Client: The target is a DUF1176 domain-containing protein from Aurantimonadaceae: MTIRRSVFLTLAALAPLALQALPARAIDQTLPSAEEPAAEDDYMDDRSTPEQLVRSLYNAINRHEYLRAWSYFSEDSGRPDFETFAKGYETTGGVRLKLGEPTSDGAAGSIYTSVPTVIEATGTDGAVRVFTGCYVTRFVQPANQATPPFVPLQIDKSTLRPARTKFDETSGDCPAGGE

The starting nanobody, numbered sequentially like the target, is: EVQLLESGGGLVQAGDSLRLSCAASGRTYSINVIGWFRQAPGKEREFVAAIYWSGDDTYYADSVKGRFTISRDNAKNTVYLQMNSLKPEDTAIYYCAAQVAVFGFLHPEPELFLYWGQGTQVTVSS

In silico complex, binder last:
């Protein structure tokens, strides 16, 4: 009795409140939850510019709204059927996006805009991969569309490849002629 | 739609080399990745090698790394698989396959490749 009480009495007299030793000014030591990407989860469907179209694509991806994501691609883009498209994102946890300075060119009644693009894709397994490339959008001027169906601003082509550099150091890569 | 046509398979001895070709036609501008899978009798289809359509970036399965080289001839829309130092374990039907650029991750899962060739047999005898 004496040996147990002597040892634990010394530690027990200090132990009851040892785990409650908060700093005198620790009231504002909240968790760093301000870094939560709540603003990245807000719905964004903006076809007003090529850049906003690409941002809306990845907004849809990050919200798991794969039909909306699929709808931003034209039929001529070579997009797969919806089921296959959606399956291709099953292991994607999230994507960070960075866009470069777009360039535009006119051809046959359309404006084609090349958007230099970098993505950082984080898998559901936590793996991180950086891709660089280009999105090409096609704008058939709405004032010149006189018959159904209406053709909105759409992604006409996309190319992505692994970046050799980290996300913050990578630039998008649009070859001449929108490739 | 994209069509893929393999050629160059055959019967060789262990230690020999072979080159497979995959000619792509149709809407080839929609391709992001093109590569090779193989299937041995009684086994599942497995990834071999891939190359990005716009660039020189390549991937290899560990079992072929250092022995196989994938390359692309843009003028011919053709991808090649140079297979050196062949082993009996390399015996399989080799399939050319393509993945389109709309996928966020490149994964070597067969179900994520939309277009497939008919396959070409490679047999390596001991």
């Amino acid at each position: 009795m004496t040996i147990r009480r002597s040892v634990f009495l010394t530690l027990a007299a200090l132990a009851p409140l040892a785990l409650q030793a908060l700093p005198a000014r620790a009231i504002d030591q909240t968790l760093p939850s301000a870094e939560e990407p709540a603003a990245e989860d807000d719905y964004m469907d903006d076809r007003s510019t090529p850049e906003q179209l690409v941002r809306s694509l990845y907004n849809a991806i990050n919200r798991h709204e794969y039909l909306r994501a699929w709808s931003y691609f034209s039929e001529d883009s070579g997009r797969p059927d919806f089921e296959t498209f959606a399956k291709g994102y099953e292991t994607t946890g999230g994507v960070r996006l960075k866009l470069g300075e777009p360039t535009s060119d006119g051809a046959a009644g359309s404006i084609y805009t090349s958007v230099p693009t970098v993505i950082e894709a984080t898998g559901t397994d936590g793996a991180v991969r950086v891709f660089t490339g280009c999105y090409v959008t096609r704008f058939v001027q709405p004032a010149n569309q006189a018959t159904p169906p209406f053709v909105p601003l759409q992604i006409d082509k996309s190319t992505l490849r692994p970046a050799r550099t980290k996300f913050d150091e990578t630039s998008g890569d649009c070859p001449a002629g929108g490739e | 739609e994209v069509q893929l046509l393999e050629s160059g398979g055959g019967l060789v001895q262990a230690g020999d080399s072979l080159r497979l070709s995959c000619a792509a036609s149709g809407r080839t501008y929609s391709i992001n990745v093109i590569g090779w899978f193989r299937q041995a009798p009684g086994k599942e289809r497995e990834f071999v090698a891939a190359i990005y359509w716009s660039g020189d970036d390549t991937y290899y399965a560990d079992s072929v790394k250092g022995r196989f080289t994938i390359s692309r001839d843009n003028a011919k829309n053709t991808v090649y698989l140079q297979m050196n130092s062949l082993k009996p374990e390399d015996t399989a039907i080799y399939y050319c396959a393509a993945q389109v650029a709309v996928f966020g991750f490149l994964h070597p899962e067969p179900e994520l490749f939309l277009y497939w060739g008919q396959g070409t047999q490679v047999t390596v005898s001991s």

Consultant: The structures and outcomes we discuss are all computed, with nothing measured in a laboratory.

Client: What does R27T do in the binder's CDR1?

Consultant: It is predicted to be deleterious. Arg27 lies against the target's Asp76 and hydrogen-bonds to its backbone, a reach threonine probably lacks. The variant cannot be placed reliably, so that explanation is tentative.

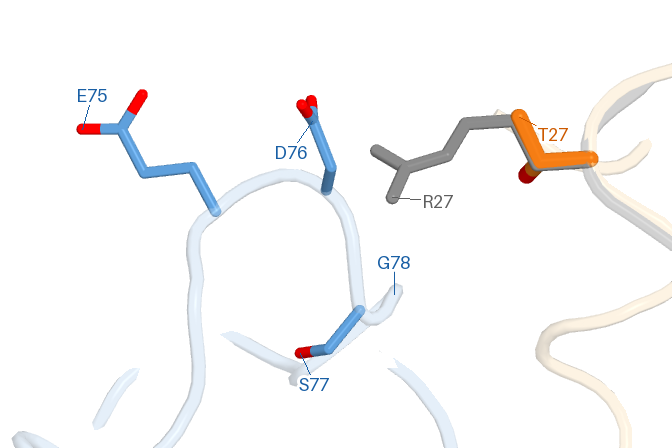
R27T, overlaid on the earlier pose near Asp76, with the old side chain gray, the new one orange and target residues blue. Throughout, dashed lines are the polar contacts of just the one model drawn; the text counts only contacts that most of the models share.

Client: And S30Y, in the same loop?

Consultant: The prediction is neutral. Serine grazes the target's Ser77, while tyrosine only brushes Asp76 and Asp156. The binder repositions, with its Asn32 trading a backbone hydrogen bond at target Leu160 for one at Ser158. We keep the starting design.

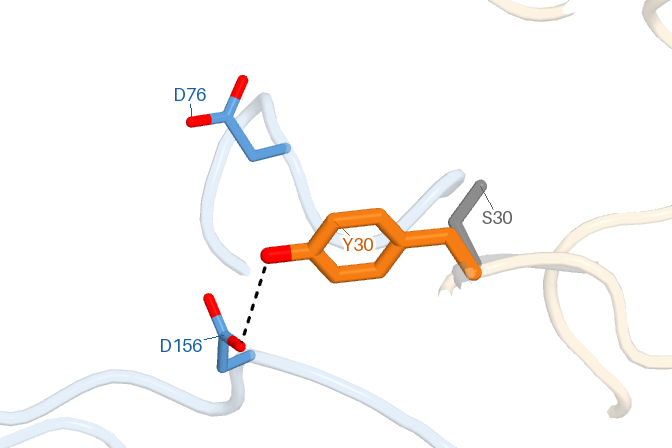
S30Y near target Asp76 and Asp156, with the old binder overlaid on the new pose.

Client: What about L114Q in CDR3?

Consultant: Predicted affinity is higher, making this the best design so far. Both side chains rest on the target's Pro80, and a little packing disappears elsewhere, so the contacts don't explain the gain.

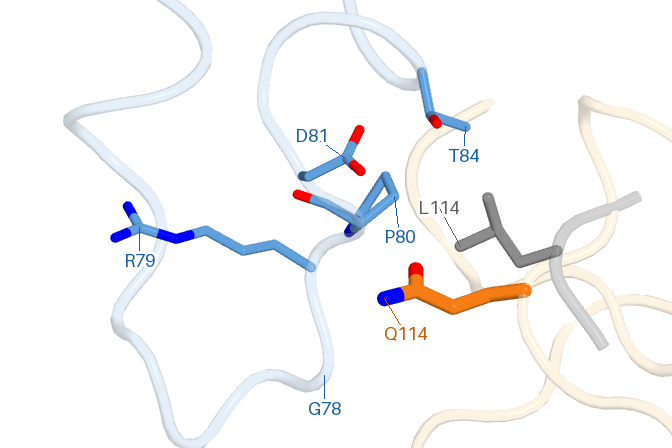
L114Q beside target Pro80.

Client: Suppose we combine N32S, G104A and Q114L?

Consultant: Together they are predicted to be deleterious. In the binder, Ser32 loses asparagine's light touch on target Leu160, and the restored Leu114 leaves Pro80 as the nanobody moves, although Ala104 gains contact with target Phe131. Undoing the previous gain may contribute, but this round cannot separate the changes.

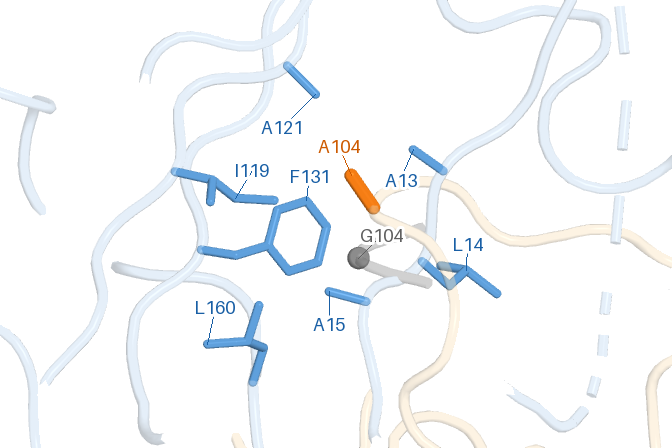
G104A near target Ile119, Phe131 and Leu160.

Client: How does S54G fare in CDR2?

Consultant: It lowers predicted affinity. Serine skims the target's Thr159 and Arg161, whereas glycine makes no lasting contact. The binder settles differently, and its Tyr52 leaves target Arg161. Extra flexibility may unsettle the loop in this particular design.

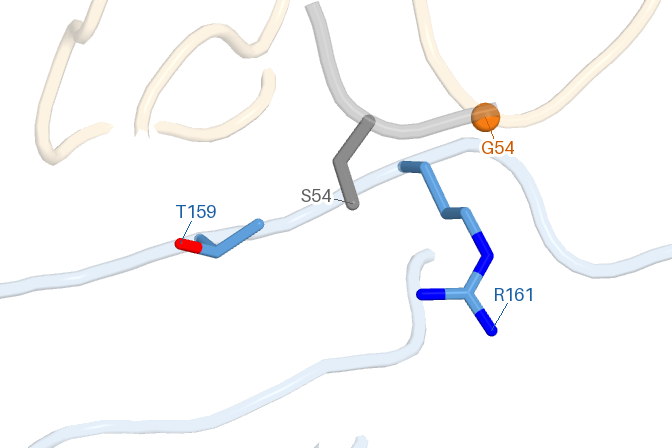
S54G beside target Thr159 and Arg161.

Client: What happens with V102P in CDR3?

Consultant: This is predicted to be strongly beneficial, and we carry it forward. Valine contacts the target's Phe73 and Phe85. Proline keeps Phe73 and a backbone hydrogen bond to target Tyr89, while exchanging Phe85 for Tyr135, Ser158 and Leu160. Its nonpolar ring plausibly suits this largely hydrophobic patch and steadies the loop. The binder's Asn32 also gains a hydrogen bond to the backbone of target Ser158.

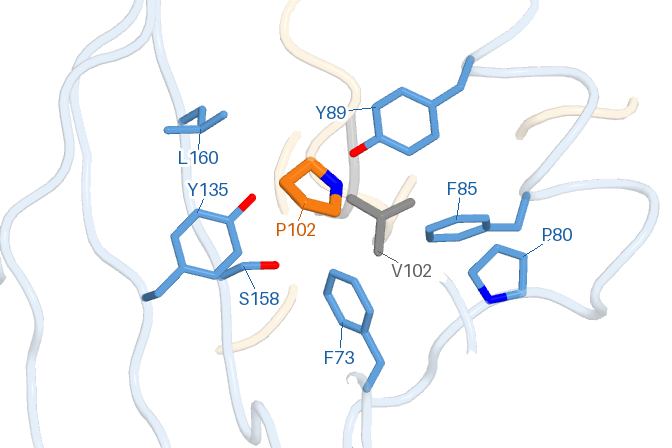
V102P among target Phe73, Tyr89, Tyr135, Ser158 and Leu160.

Client: And Y29S, A101M and G104P together?

Consultant: Predicted affinity rises, and all three enter the best design so far. Binder Ser29 hydrogen-bonds to target Lys157, which tyrosine simply leaned against. Met101 extends alanine's contact with target Pro80 to Phe73, Arg79 and Phe85. Where glycine only grazed the surface, Pro104 nestles against target Tyr89, Thr92, Ala121 and Phe131.

Fuller nonpolar packing may outweigh losses such as binder Pro102's hydrogen bond, but no single change can take the credit.

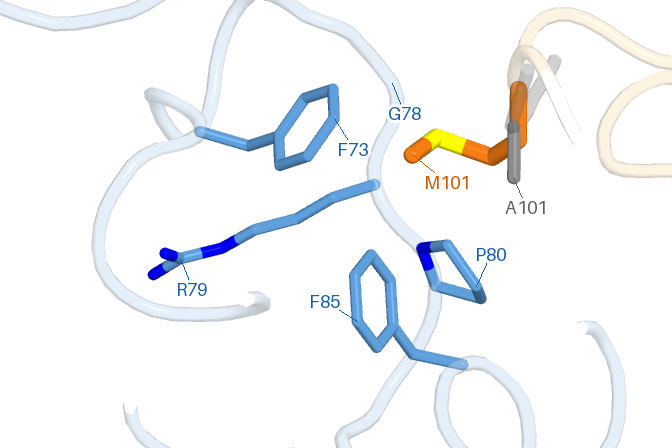
A101M beside target Phe73, Arg79, Pro80 and Phe85.

Client: What comes of N32M, D57N and Y115W?

Consultant: Predicted affinity falls sharply. Binder Met32 touches target Phe131 but cannot make asparagine's hydrogen bonds to the Ser158 and Leu160 backbone. Uncharged Asn57 gives up the salt bridge to target Arg164, and Trp115 loses tyrosine's faint contact with target Gly78. The missing polar bonds are likely culprits, though their shares are unknown.

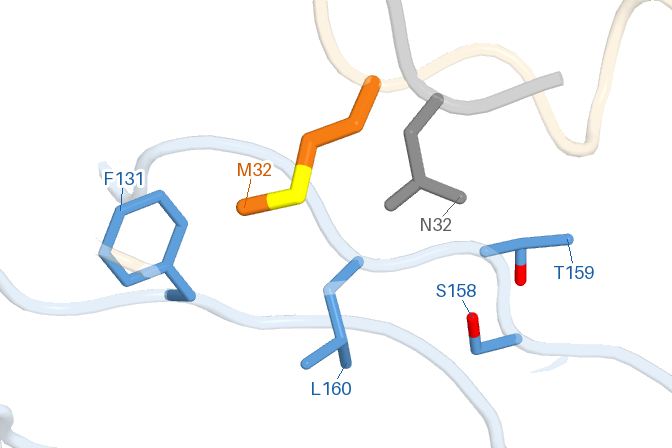
N32M near target Phe131, Ser158 and Leu160.

Client: How about R27H, N32S and F103T?

Consultant: That combination is predicted to be strongly deleterious. By now, binder Arg27 hydrogen-bonds to the backbone of target Asp76 and Asp156 and forms a salt bridge with Asp156; histidine keeps none of this. Ser32 loses asparagine's backbone bonds, and binder residues 29 and 30 leave target Lys157. Thr103 still meets target Gly88 and Tyr89, as phenylalanine does. This suggests CDR1 loses its hold, without isolating any one change.

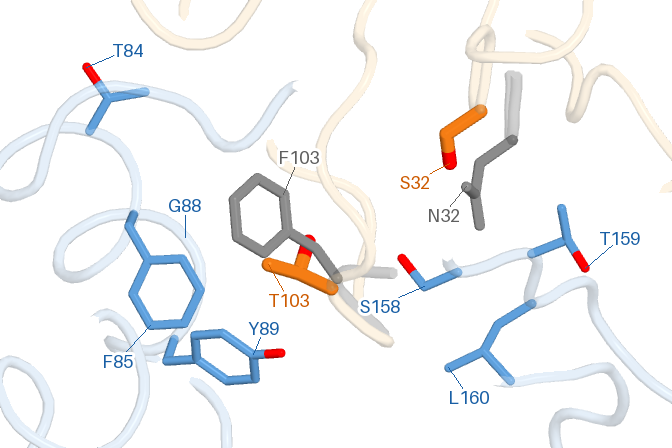
F103T and N32S near target Gly88, Tyr89, Ser158 and Leu160.

Client: What does M101I do?

Consultant: It comes out neutral in the predictions, so methionine stays. Isoleucine covers the same target residues, Phe73, Arg79, Pro80 and Phe85, although the binder's neighboring Pro102 loses some packing. Either sizable hydrophobic side chain seems to serve.

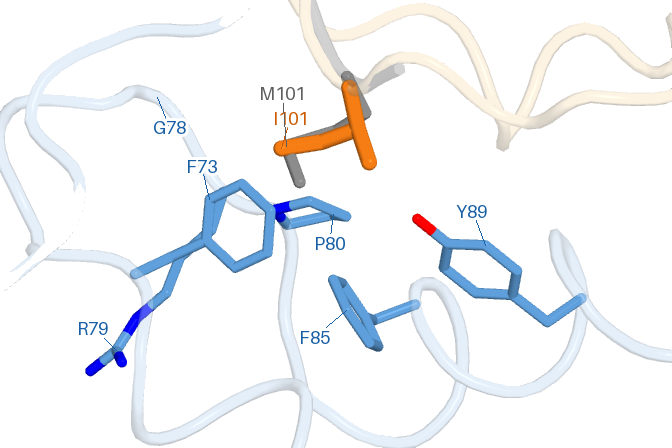
M101I against target Phe73, Arg79, Pro80 and Phe85.

Client: And H107S, further along CDR3?

Consultant: Predicted affinity is essentially unchanged, and we retain histidine. It hydrogen-bonds to the backbone of target Gly88 and touches Thr91, while serine holds neither. Those contacts apparently contribute little.

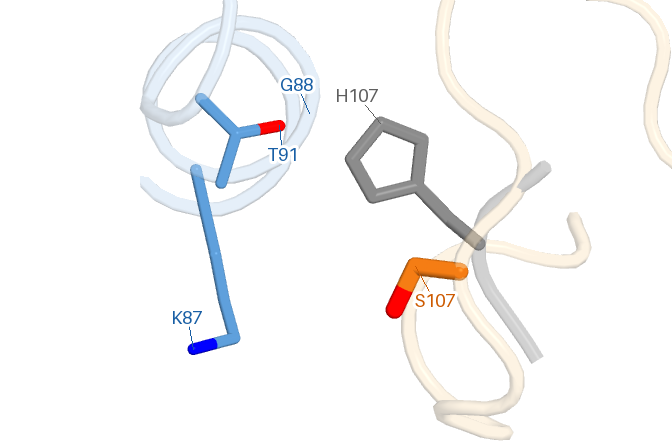
H107S near target Gly88 and Thr91.

Client: What about D57E in CDR2?

Consultant: A neutral result is predicted, so aspartate remains. Glutamate keeps contact with target Pro162 and moves the salt bridge from Arg164 to Arg129. With arginines on offer nearby, either acid seems able to find a partner.

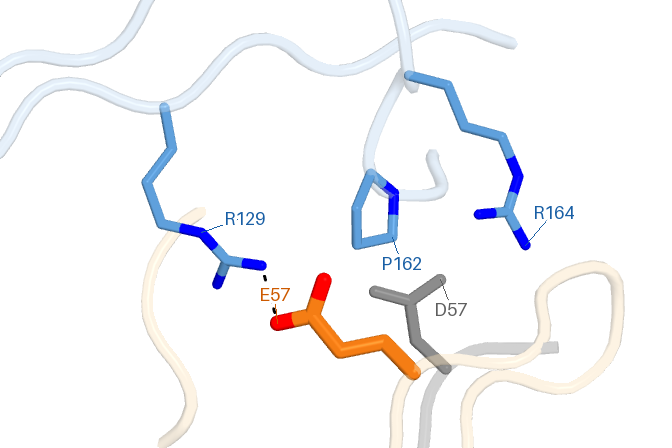
D57E among target Arg129, Pro162 and Arg164.

Client: What if we try S54G on the present design?

Consultant: Here it is predicted to be neutral and is not adopted. Serine only brushes target Arg161, while glycine hydrogen-bonds to it through its own backbone. The earlier penalty therefore seems to depend on the rest of the binder.

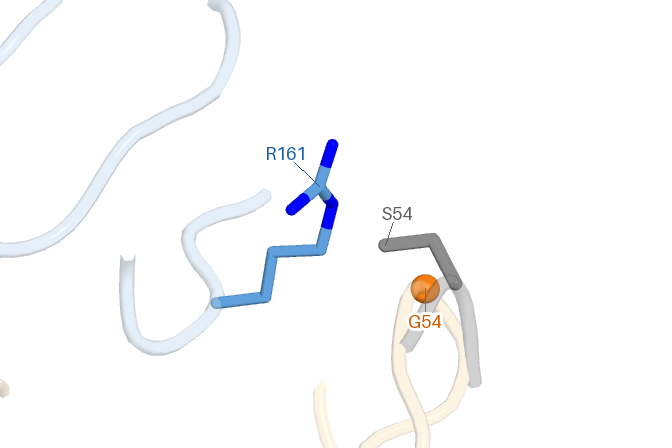
S54G beside target Arg161.

Client: And Y59F, also in CDR2?

Consultant: Predicted affinity holds level, and tyrosine stays. Its slight contact with target Pro162 disappears with phenylalanine, suggesting the hydroxyl matters little here.

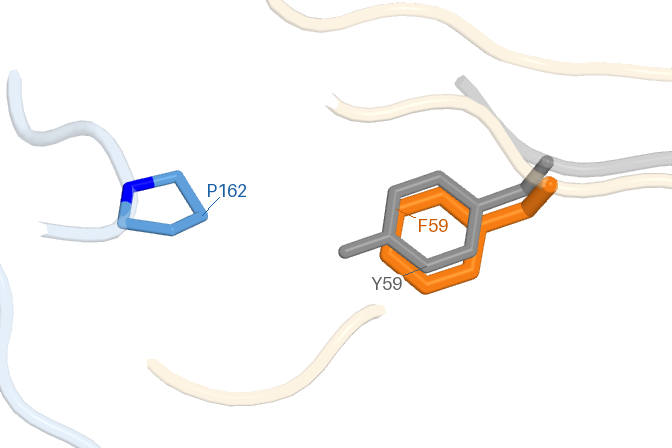
Y59F near target Pro162.

Client: What does Y115R do in CDR3?

Consultant: It is predicted to be neutral and is set aside. Both side chains merely skim the target's Gly78, so the added charge appears to find no partner.

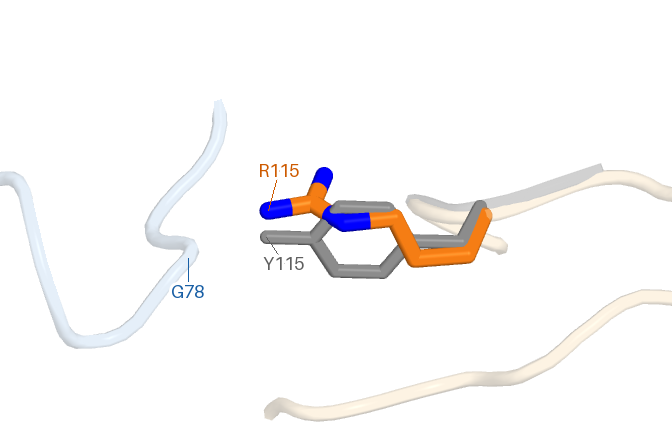
Y115R near target Gly78.

Client: Which design is best overall?

Consultant: The one carrying Y29S, A101M, V102P, G104P and L114Q. Its modelled interface is confident, and its predicted affinity is far above the start. Its sequence is: EVQLLESGGGLVQAGDSLRLSCAASGRTSSINVIGWFRQAPGKEREFVAAIYWSGDDTYYADSVKGRFTISRDNAKNTVYLQMNSLKPEDTAIYYCAAQVMPFPFLHPEPELFQYWGQGTQVTVSS

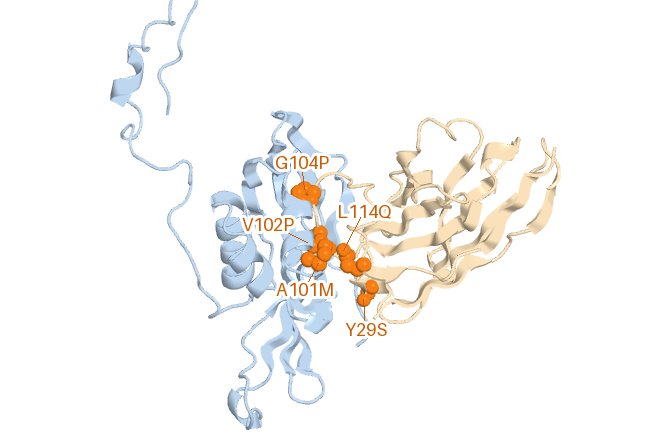
The final complex, with the target pale blue, the binder pale orange and the changed side chains as orange spheres.

Client: So what does this target want from a binder?

Consultant: The predictions favor a nonpolar CDR3 core. Proline at binder position 102, against target Phe73, Tyr135 and Leu160, has the clearest support. Methionine or isoleucine suits 101, and Pro104 fits near target Phe131, though it arrives only in combination. Binder Phe103 and Phe105 extend that surface, and glutamine is preferred to leucine at 114.

Around the core, the predictions favor polar anchors on the binder: Arg27 for target Asp76 and Asp156, Asn32 for the Ser158 and Leu160 backbone, and probably Ser29 for Lys157 and an acid at 57 for the nearby arginines. Binder positions 30, 59, 107 and 115 tolerate the replacements tried, while glycine at 54 offers no predicted gain. Avoid shortening Arg27, and be wary of replacing Asn32, since every combination that does so has lower predicted affinity.